The binder, a nanobody, covers a strand of the nitrogen-fixing NifU domain protein from Pseudomonadota, together with a neighbouring helical surface. All structures and binding effects described here are computed rather than measured.

Target sequence: MPGCELRADMFNEIIVKNFSDPAFASELDEATASIEIGNPVCGDRIRVQLDVTDGLIKRARYQAWGCATSLATGNVFCACIDGKPLSVVLDTSNDDIETMLGELEPSQHHCLEMLRALFQWLKQIHAPAK

Starting binder: QVQLQESGGGLVQAGGSLRLTCALSERLRSAPALGWFRQPPGKEREFVASLNVVFSSIHYTDSVKGRFTISRDNAENTLYLQMNSLKTEDTAVYYCAAANRVYLGGPEEFDYWGQGTQVTVSS

A model of the two together, with the target as the first chain:
Amino acid sequence: MPGCELRADMFNEIIVKNFSDPAFASELDEATASIEIGNPVCGDRIRVQLDVTDGLIKRARYQAWGCATSLATGNVFCACIDGKPLSVVLDTSNDDIETMLGELEPSQHHCLEMLRALFQWLKQIHAPAK
Amino acid sequence: QVQLQESGGGLVQAGGSLRLTCALSERLRSAPALGWFRQPPGKEREFVASLNVVFSSIHYTDSVKGRFTISRDNAENTLYLQMNSLKTEDTAVYYCAAANRVYLGGPEEFDYWGQGTQVTVSS
Repeated sequence: MPGCELRADMFNEIIVKNFSDPAFASELDEATASIEIGNPVCGDRIRVQLDVTDGLIKRARYQAWGCATSLATGNVFCACIDGKPLSVVLDTSNDDIETMLGELEPSQHHCLEMLRALFQWLKQIHAPAK
Repeated sequence: QVQLQESGGGLVQAGGSLRLTCALSERLRSAPALGWFRQPPGKEREFVASLNVVFSSIHYTDSVKGRFTISRDNAENTLYLQMNSLKTEDTAVYYCAAANRVYLGGPEEFDYWGQGTQVTVSS
């Protein structure tokens, strides 16, 4: 188990950075898009608010309730998309998403599921309904 | 302001079809889930169909599978429920709904509701 026993309780560098200095953690006034994704088993929750105008994500902000990994996940997501054209962030591959939180312990994988859901939400904001 | 407005209800004979329309306010364009519910006479409101944007999935209650189709037109910001092969048991007030909140592995929580449109299926 690579790093597991020696670092069973470790938060990787990405999580530590984004939990310790969460530059995007705040409410956004007058958001044009918002979502809240929860995990009913553990109670973790991430709310993301966007100001999207003319295909540009002018601001992305989040609030999170849960463990340090959940708080870091919201910040990682917002840092990735803030100030960028939606077309650019929609090209984020599944492989890229899989690595955005670094190597996670099994107990942290729900945060990767929440991150995937946030990117899927971005893909559907401008997609036609089925 | 957040608004949902249903239309398209009416009286139809069993075996007939209706299409319900739900006009969504612009604030709901980014809603992660949309749905239809119904309240039969003297009963509690029950789930009919949902469109989950986050997982690109559609769900139907068992009694309407194969007969009802939920769909959305992004250009018109409109949600539809196409109801075919209607039965008298489909008589109800139909409500459209939208959610800001979705759950991993769990049901959506719908926060916004329309005022309802009556569907009456006669034998």

Numbering is sequential along each chain, not by an antibody scheme. The binder's CDR3 pairs backbone to backbone with target E36 and G38. CDR1 rests against target A33, I35 and W121, and CDR2 against target A117, W121 and Q124. Edits always refer to the binder.

Problem 1. What consequence do S30D and R101N have for binding?

Solution. Predicted binding becomes much weaker. Binder S30 originally touches target A33 and hydrogen-bonds through backbone to target W121, while binder R101 forms a salt bridge with target E36. The candidate cannot be placed reliably, so its contacts are unknown. Charge beside a nonpolar patch, or loss of the bridge, could be responsible.

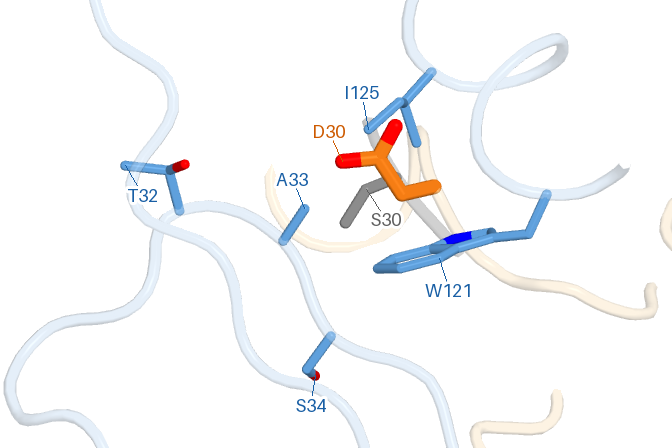
S30D near target A33 and W121, with the old side chain gray, the new one orange and target residues blue. Dashes in these pictures mark polar contacts in a single prediction; some don't hold up in repeat predictions, and the text doesn't count them.

Problem 2. Do S30N and V102A weaken or strengthen the binder's grip?

Solution. They greatly weaken the predicted grip, and again no dependable arrangement emerges. Asparagine may crowd the serine's site, while alanine, a poorer strand former than valine, may loosen the pairing with target E36 and G38.

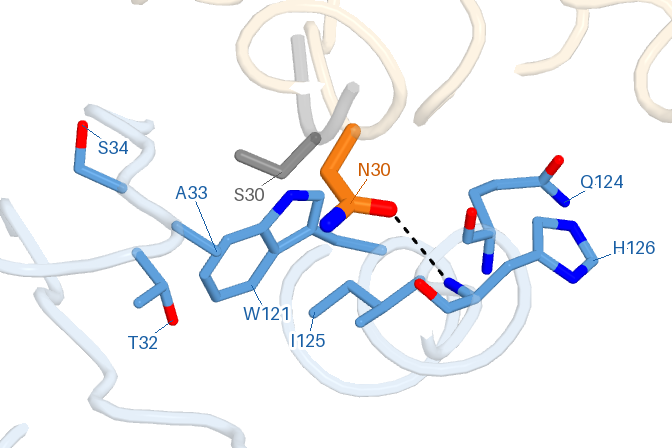
S30N beside target A33, W121 and I125.

Problem 3. Is the candidate with P32A and V53P a stronger binder than the running best?

Solution. No, it is predicted to be about equivalent. Binder position 32 still touches target I35, and position 53 target Q124, suggesting that these compact nonpolar side chains do similar work. Binder R29 also reaches target A127, without evident benefit. Neither edit is kept.

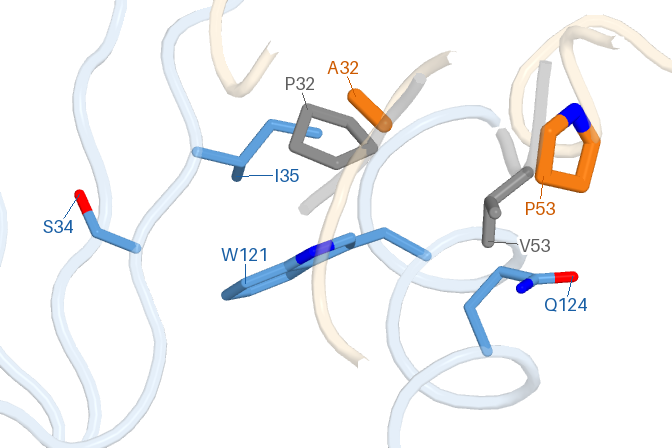
V53P and P32A with target I35, W121 and Q124.

Problem 4. Is the candidate with S56W and Y103F predicted to bind more strongly?

Solution. No, it appears comparable. Tryptophan leans on target Q120, which serine only grazes. Phenylalanine covers target G38 and P40 as tyrosine does, so the hydroxyl seems dispensable. The starting design remains the running best.

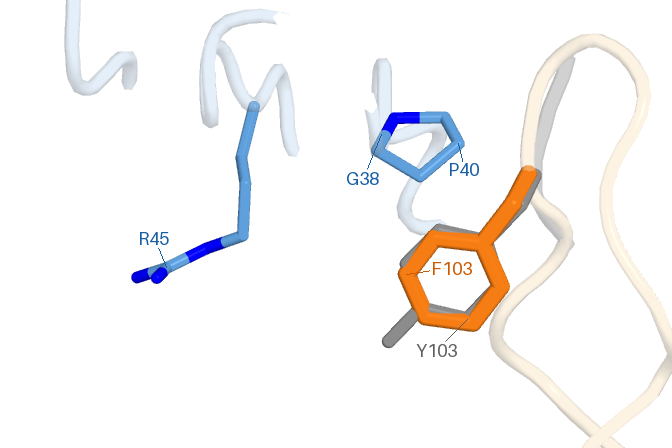
Y103F near target G38, P40 and R45.

Problem 5. Do V53Y and S56P reduce the binder's affinity?

Solution. No, they raise the predicted affinity, and both enter the running best. Tyrosine keeps valine's contact with target Q124 and adds a backbone hydrogen bond with target Q120. Proline sits against that same Q120, which serine scarcely reaches, and may stiffen CDR2. Elsewhere, binder R29 meets target P128 and binder L104 meets target H110. Neither edit can be credited alone.

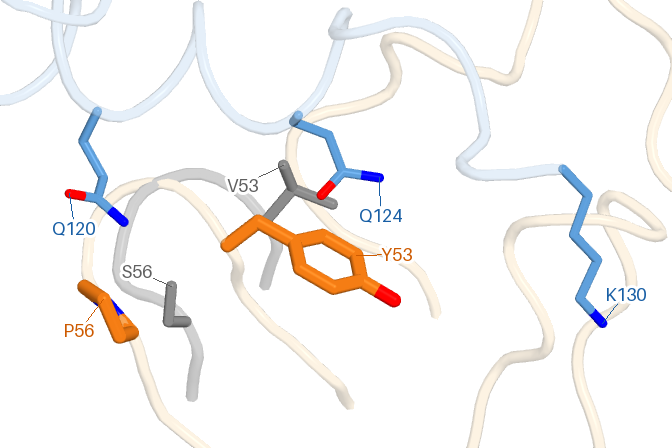
V53Y and S56P with target Q120 and Q124.

Problem 6. If we swap in R29P and L104T, does the binder hold on any differently?

Solution. Yes, its modelled hold is far weaker. Proline gives up arginine's backbone hydrogen bond with target Q124 and its contact with target P128. Threonine preserves the backbone bond to target G38 but loses leucine's packing against target N39, H110, E113 and M114, probably because it is shorter and more polar.

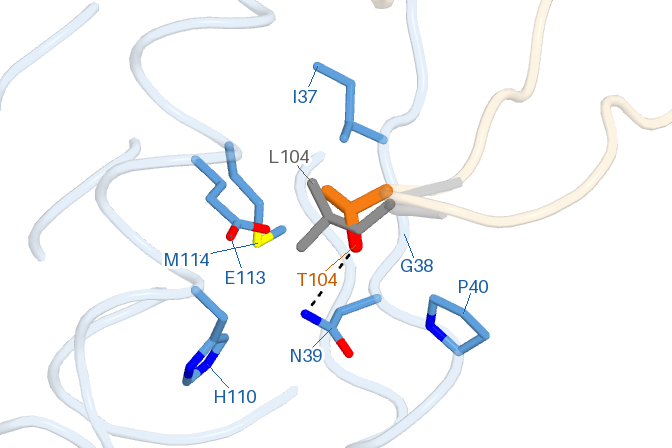
L104T among target N39, H110, E113 and M114.

Problem 7. What effect do R27Y and S30K have on binding?

Solution. Computed binding becomes much weaker. Arginine only brushes target A31, whereas tyrosine rests on target T32. Lysine retains serine's contacts, and binder R29 leaves target P128. These changes hardly explain the drop, though a long, charged side chain may suit target A33 and I125 poorly.

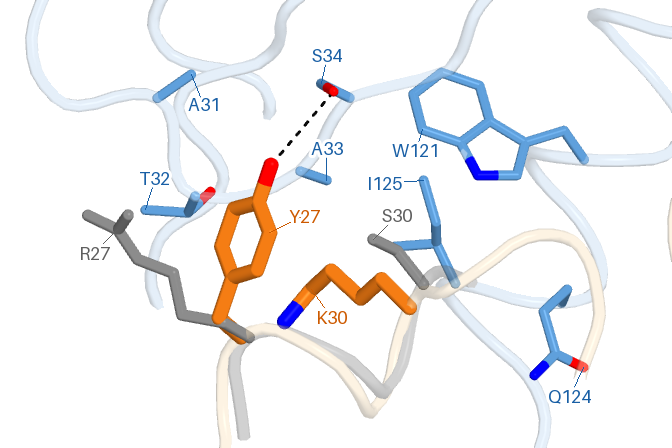
S30K and R27Y near target T32, A33, W121 and I125.

Problem 8. Do R101H and V102T tighten or loosen the grip?

Solution. They loosen the predicted grip sharply. Histidine still touches target E36, and threonine keeps the backbone pairing. Although binder Y103 gains target R45, binder R29 loses target P128, binder S30 loses target A33, and binder Y53 loses its hydrogen bond with target Q120. The CDR3 edits may shift how the other loops sit.

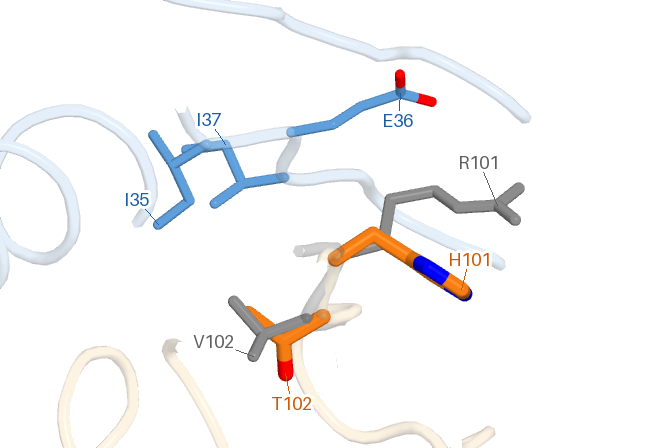
V102T and R101H along target I35, E36 and I37.

Problem 9. Does the candidate with P32A and N100L bind more strongly than the running best?

Solution. Yes, it is predicted to be stronger, and both edits are carried forward. Alanine keeps proline's contact with target I35. Leucine maintains the backbone bond to target E36 but forfeits asparagine's hydrogen bond to target S34, and binder R29 leaves target P128. The contacts do not explain the gain. Leucine may favor a strand shape, but its contribution is not isolated.

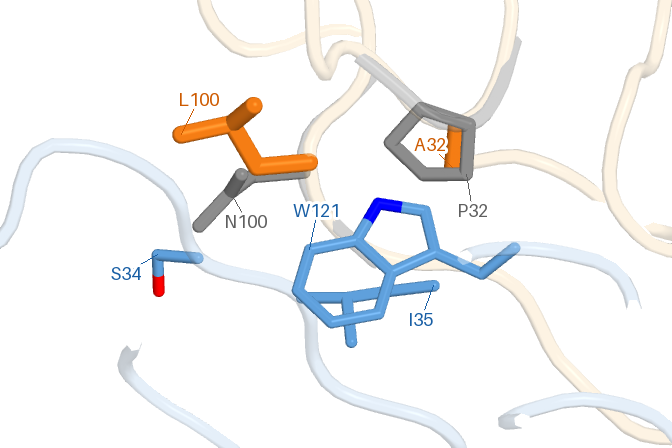
N100L and P32A with target S34, I35 and W121.

Problem 10. Are S30H and Y53S predicted to give stronger binding?

Solution. No, it appears far weaker. Histidine adds a backbone hydrogen bond with target Q124 but no longer packs against target W121. Serine at binder position 53 hydrogen-bonds to target Q124 and drops tyrosine's bond with target Q120. Binder V54 gains target I35, and binder R101 regains its salt bridge with target E36 while nearing the like-charged target R47. New polar contacts seemingly cannot offset the altered fit.

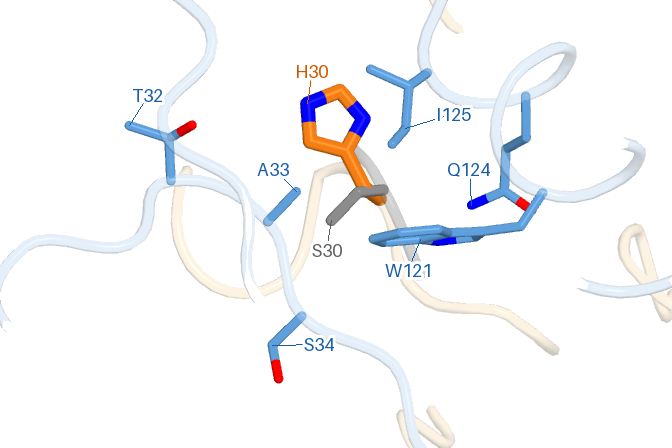
S30H beside target A33, W121, Q124 and I125.

Problem 11. Do Y53W and P56L lower the affinity?

Solution. Yes, the expected affinity falls steeply. Contacts with target Q124 and Q120 persist, but tryptophan lacks tyrosine's hydrogen bond with the latter. That loss, or the flexibility gained on replacing proline, may matter more than added bulk.

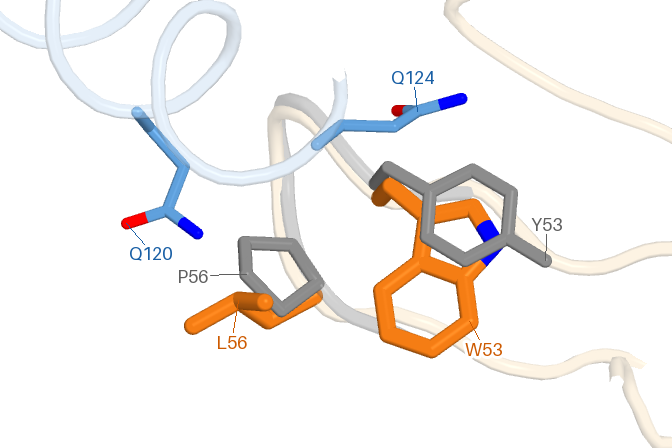
Y53W and P56L facing target Q120 and Q124.

Problem 12. With Y53V and L104S swapped in, does the binder's hold change?

Solution. Yes, it loses much of its predicted hold. Valine still touches target Q124 but lacks the bond with target Q120. Serine merely skims target G38 and P40, surrendering leucine's backbone bond and its packing against the helix. A new contact between binder V54 and target I35 apparently cannot compensate.

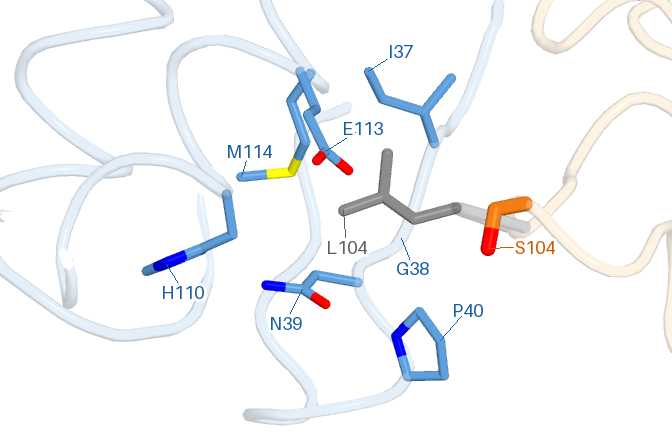
L104S among target G38, P40, E113 and M114.

Problem 13. What consequence do P56M and Y103R have for binding?

Solution. Modelled binding becomes much weaker. Methionine stays against target Q120, but arginine touches only target P40, where tyrosine also covers target G38. Binder V54, F55 and L104 lose target W121, A117 and H110, respectively. A flat ring lying over glycine may help seat the wider interface.

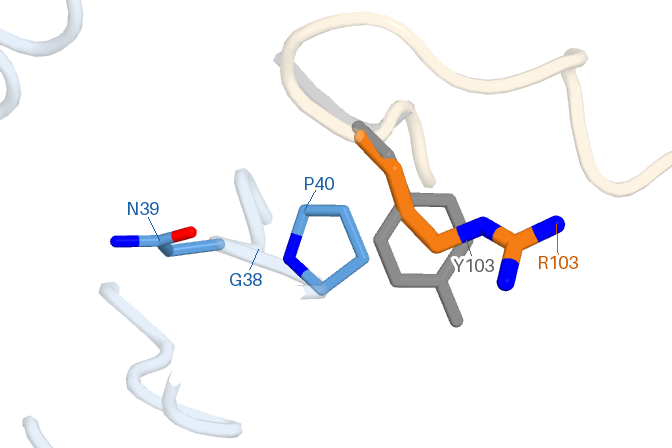
Y103R over target G38, N39 and P40.

Problem 14. Do R101K and L104P weaken or strengthen the grip?

Solution. They weaken the computed grip severely. Lysine touches target E36 as arginine does. Proline, which has no backbone NH to donate, loses the hydrogen bond with target G38 and trades leucine's broad packing for target P40 alone. It looks the likelier cause, though it is not tested separately.

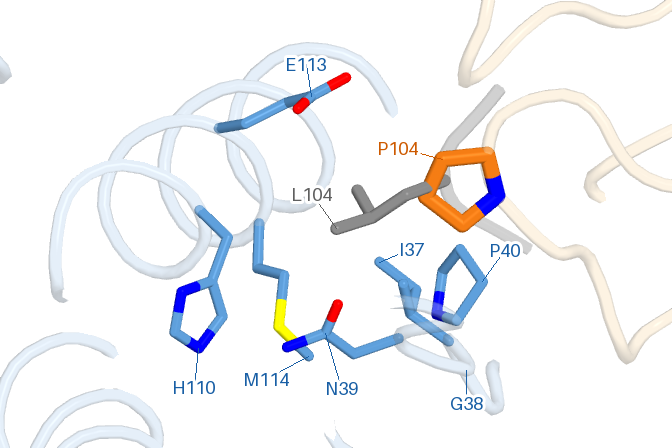
L104P near target G38, P40 and M114.

Problem 15. Is the candidate with P56D and Y103R a stronger binder than the running best?

Solution. No, it is predicted to be far weaker. Unlike proline, aspartate hardly reaches target Q120. Arginine again leaves target G38, and the same contacts with target W121, A117 and H110 disappear, although binder L104 gains target I37. The repetition points toward arginine, but both candidates also remove binder P56.

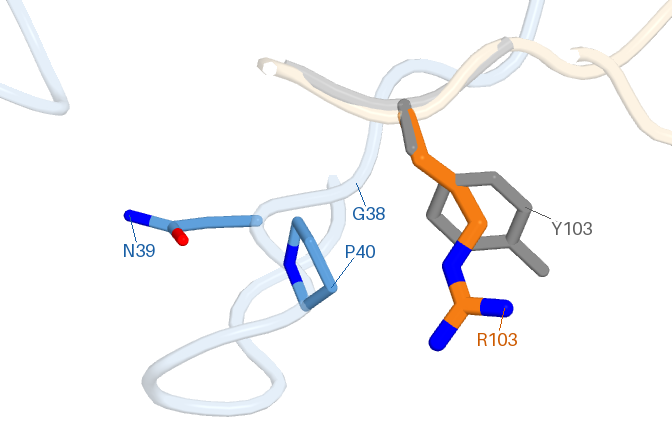
Y103R beside target G38, N39 and P40.

Problem 16. Is the candidate with S30T and L104F predicted to bind more strongly?

Solution. No, it appears to bind much more weakly. Threonine reproduces serine's contacts, and phenylalanine keeps leucine's except for target H110. So small a change does not readily explain the result; the extra bulk may fit poorly at either site.

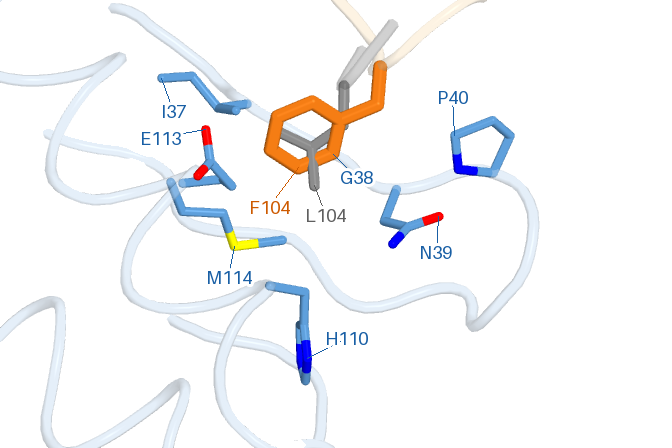
L104F among target N39, H110, E113 and M114.

The best design overall carries P32A, V53Y, S56P and N100L. It is predicted to bind far better than the starting design, with a confidently modelled interface.

Final binder: QVQLQESGGGLVQAGGSLRLTCALSERLRSAAALGWFRQPPGKEREFVASLNYVFPSIHYTDSVKGRFTISRDNAENTLYLQMNSLKTEDTAVYYCAAALRVYLGGPEEFDYWGQGTQVTVSS

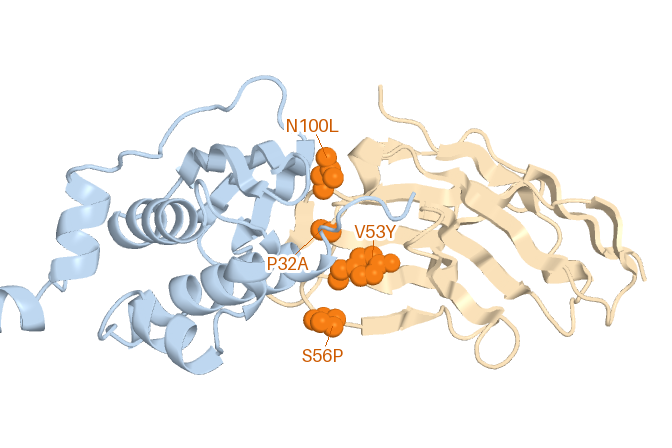
The final complex, with the target pale blue, the binder pale orange and side chains that differ from the start as orange spheres.

Against this target, the predictions favor a CDR3 whose positions 100, 102 and 104 pair with the backbone of target E36 and G38. The preferred binder side chains are leucine at 100, arginine at 101, valine at 102, an aromatic ring at 103 over target G38 and P40, and leucine at 104 reaching target N39, H110, E113 and M114.

In the other loops, they favor a small serine at binder position 30 beside target A33, W121 and I125, and a compact residue at 32 against target I35. Binder Y53 and P56 suit target Q120 and Q124, while nonpolar binder V54 and F55 cover the area around target A117.

Because the edits come in pairs, these preferences are inferences. The predictions argue against enlarging binder S30, replacing binder R101, V102 or L104, putting arginine at 103, or breaking up the binder's Y53 and P56 pair.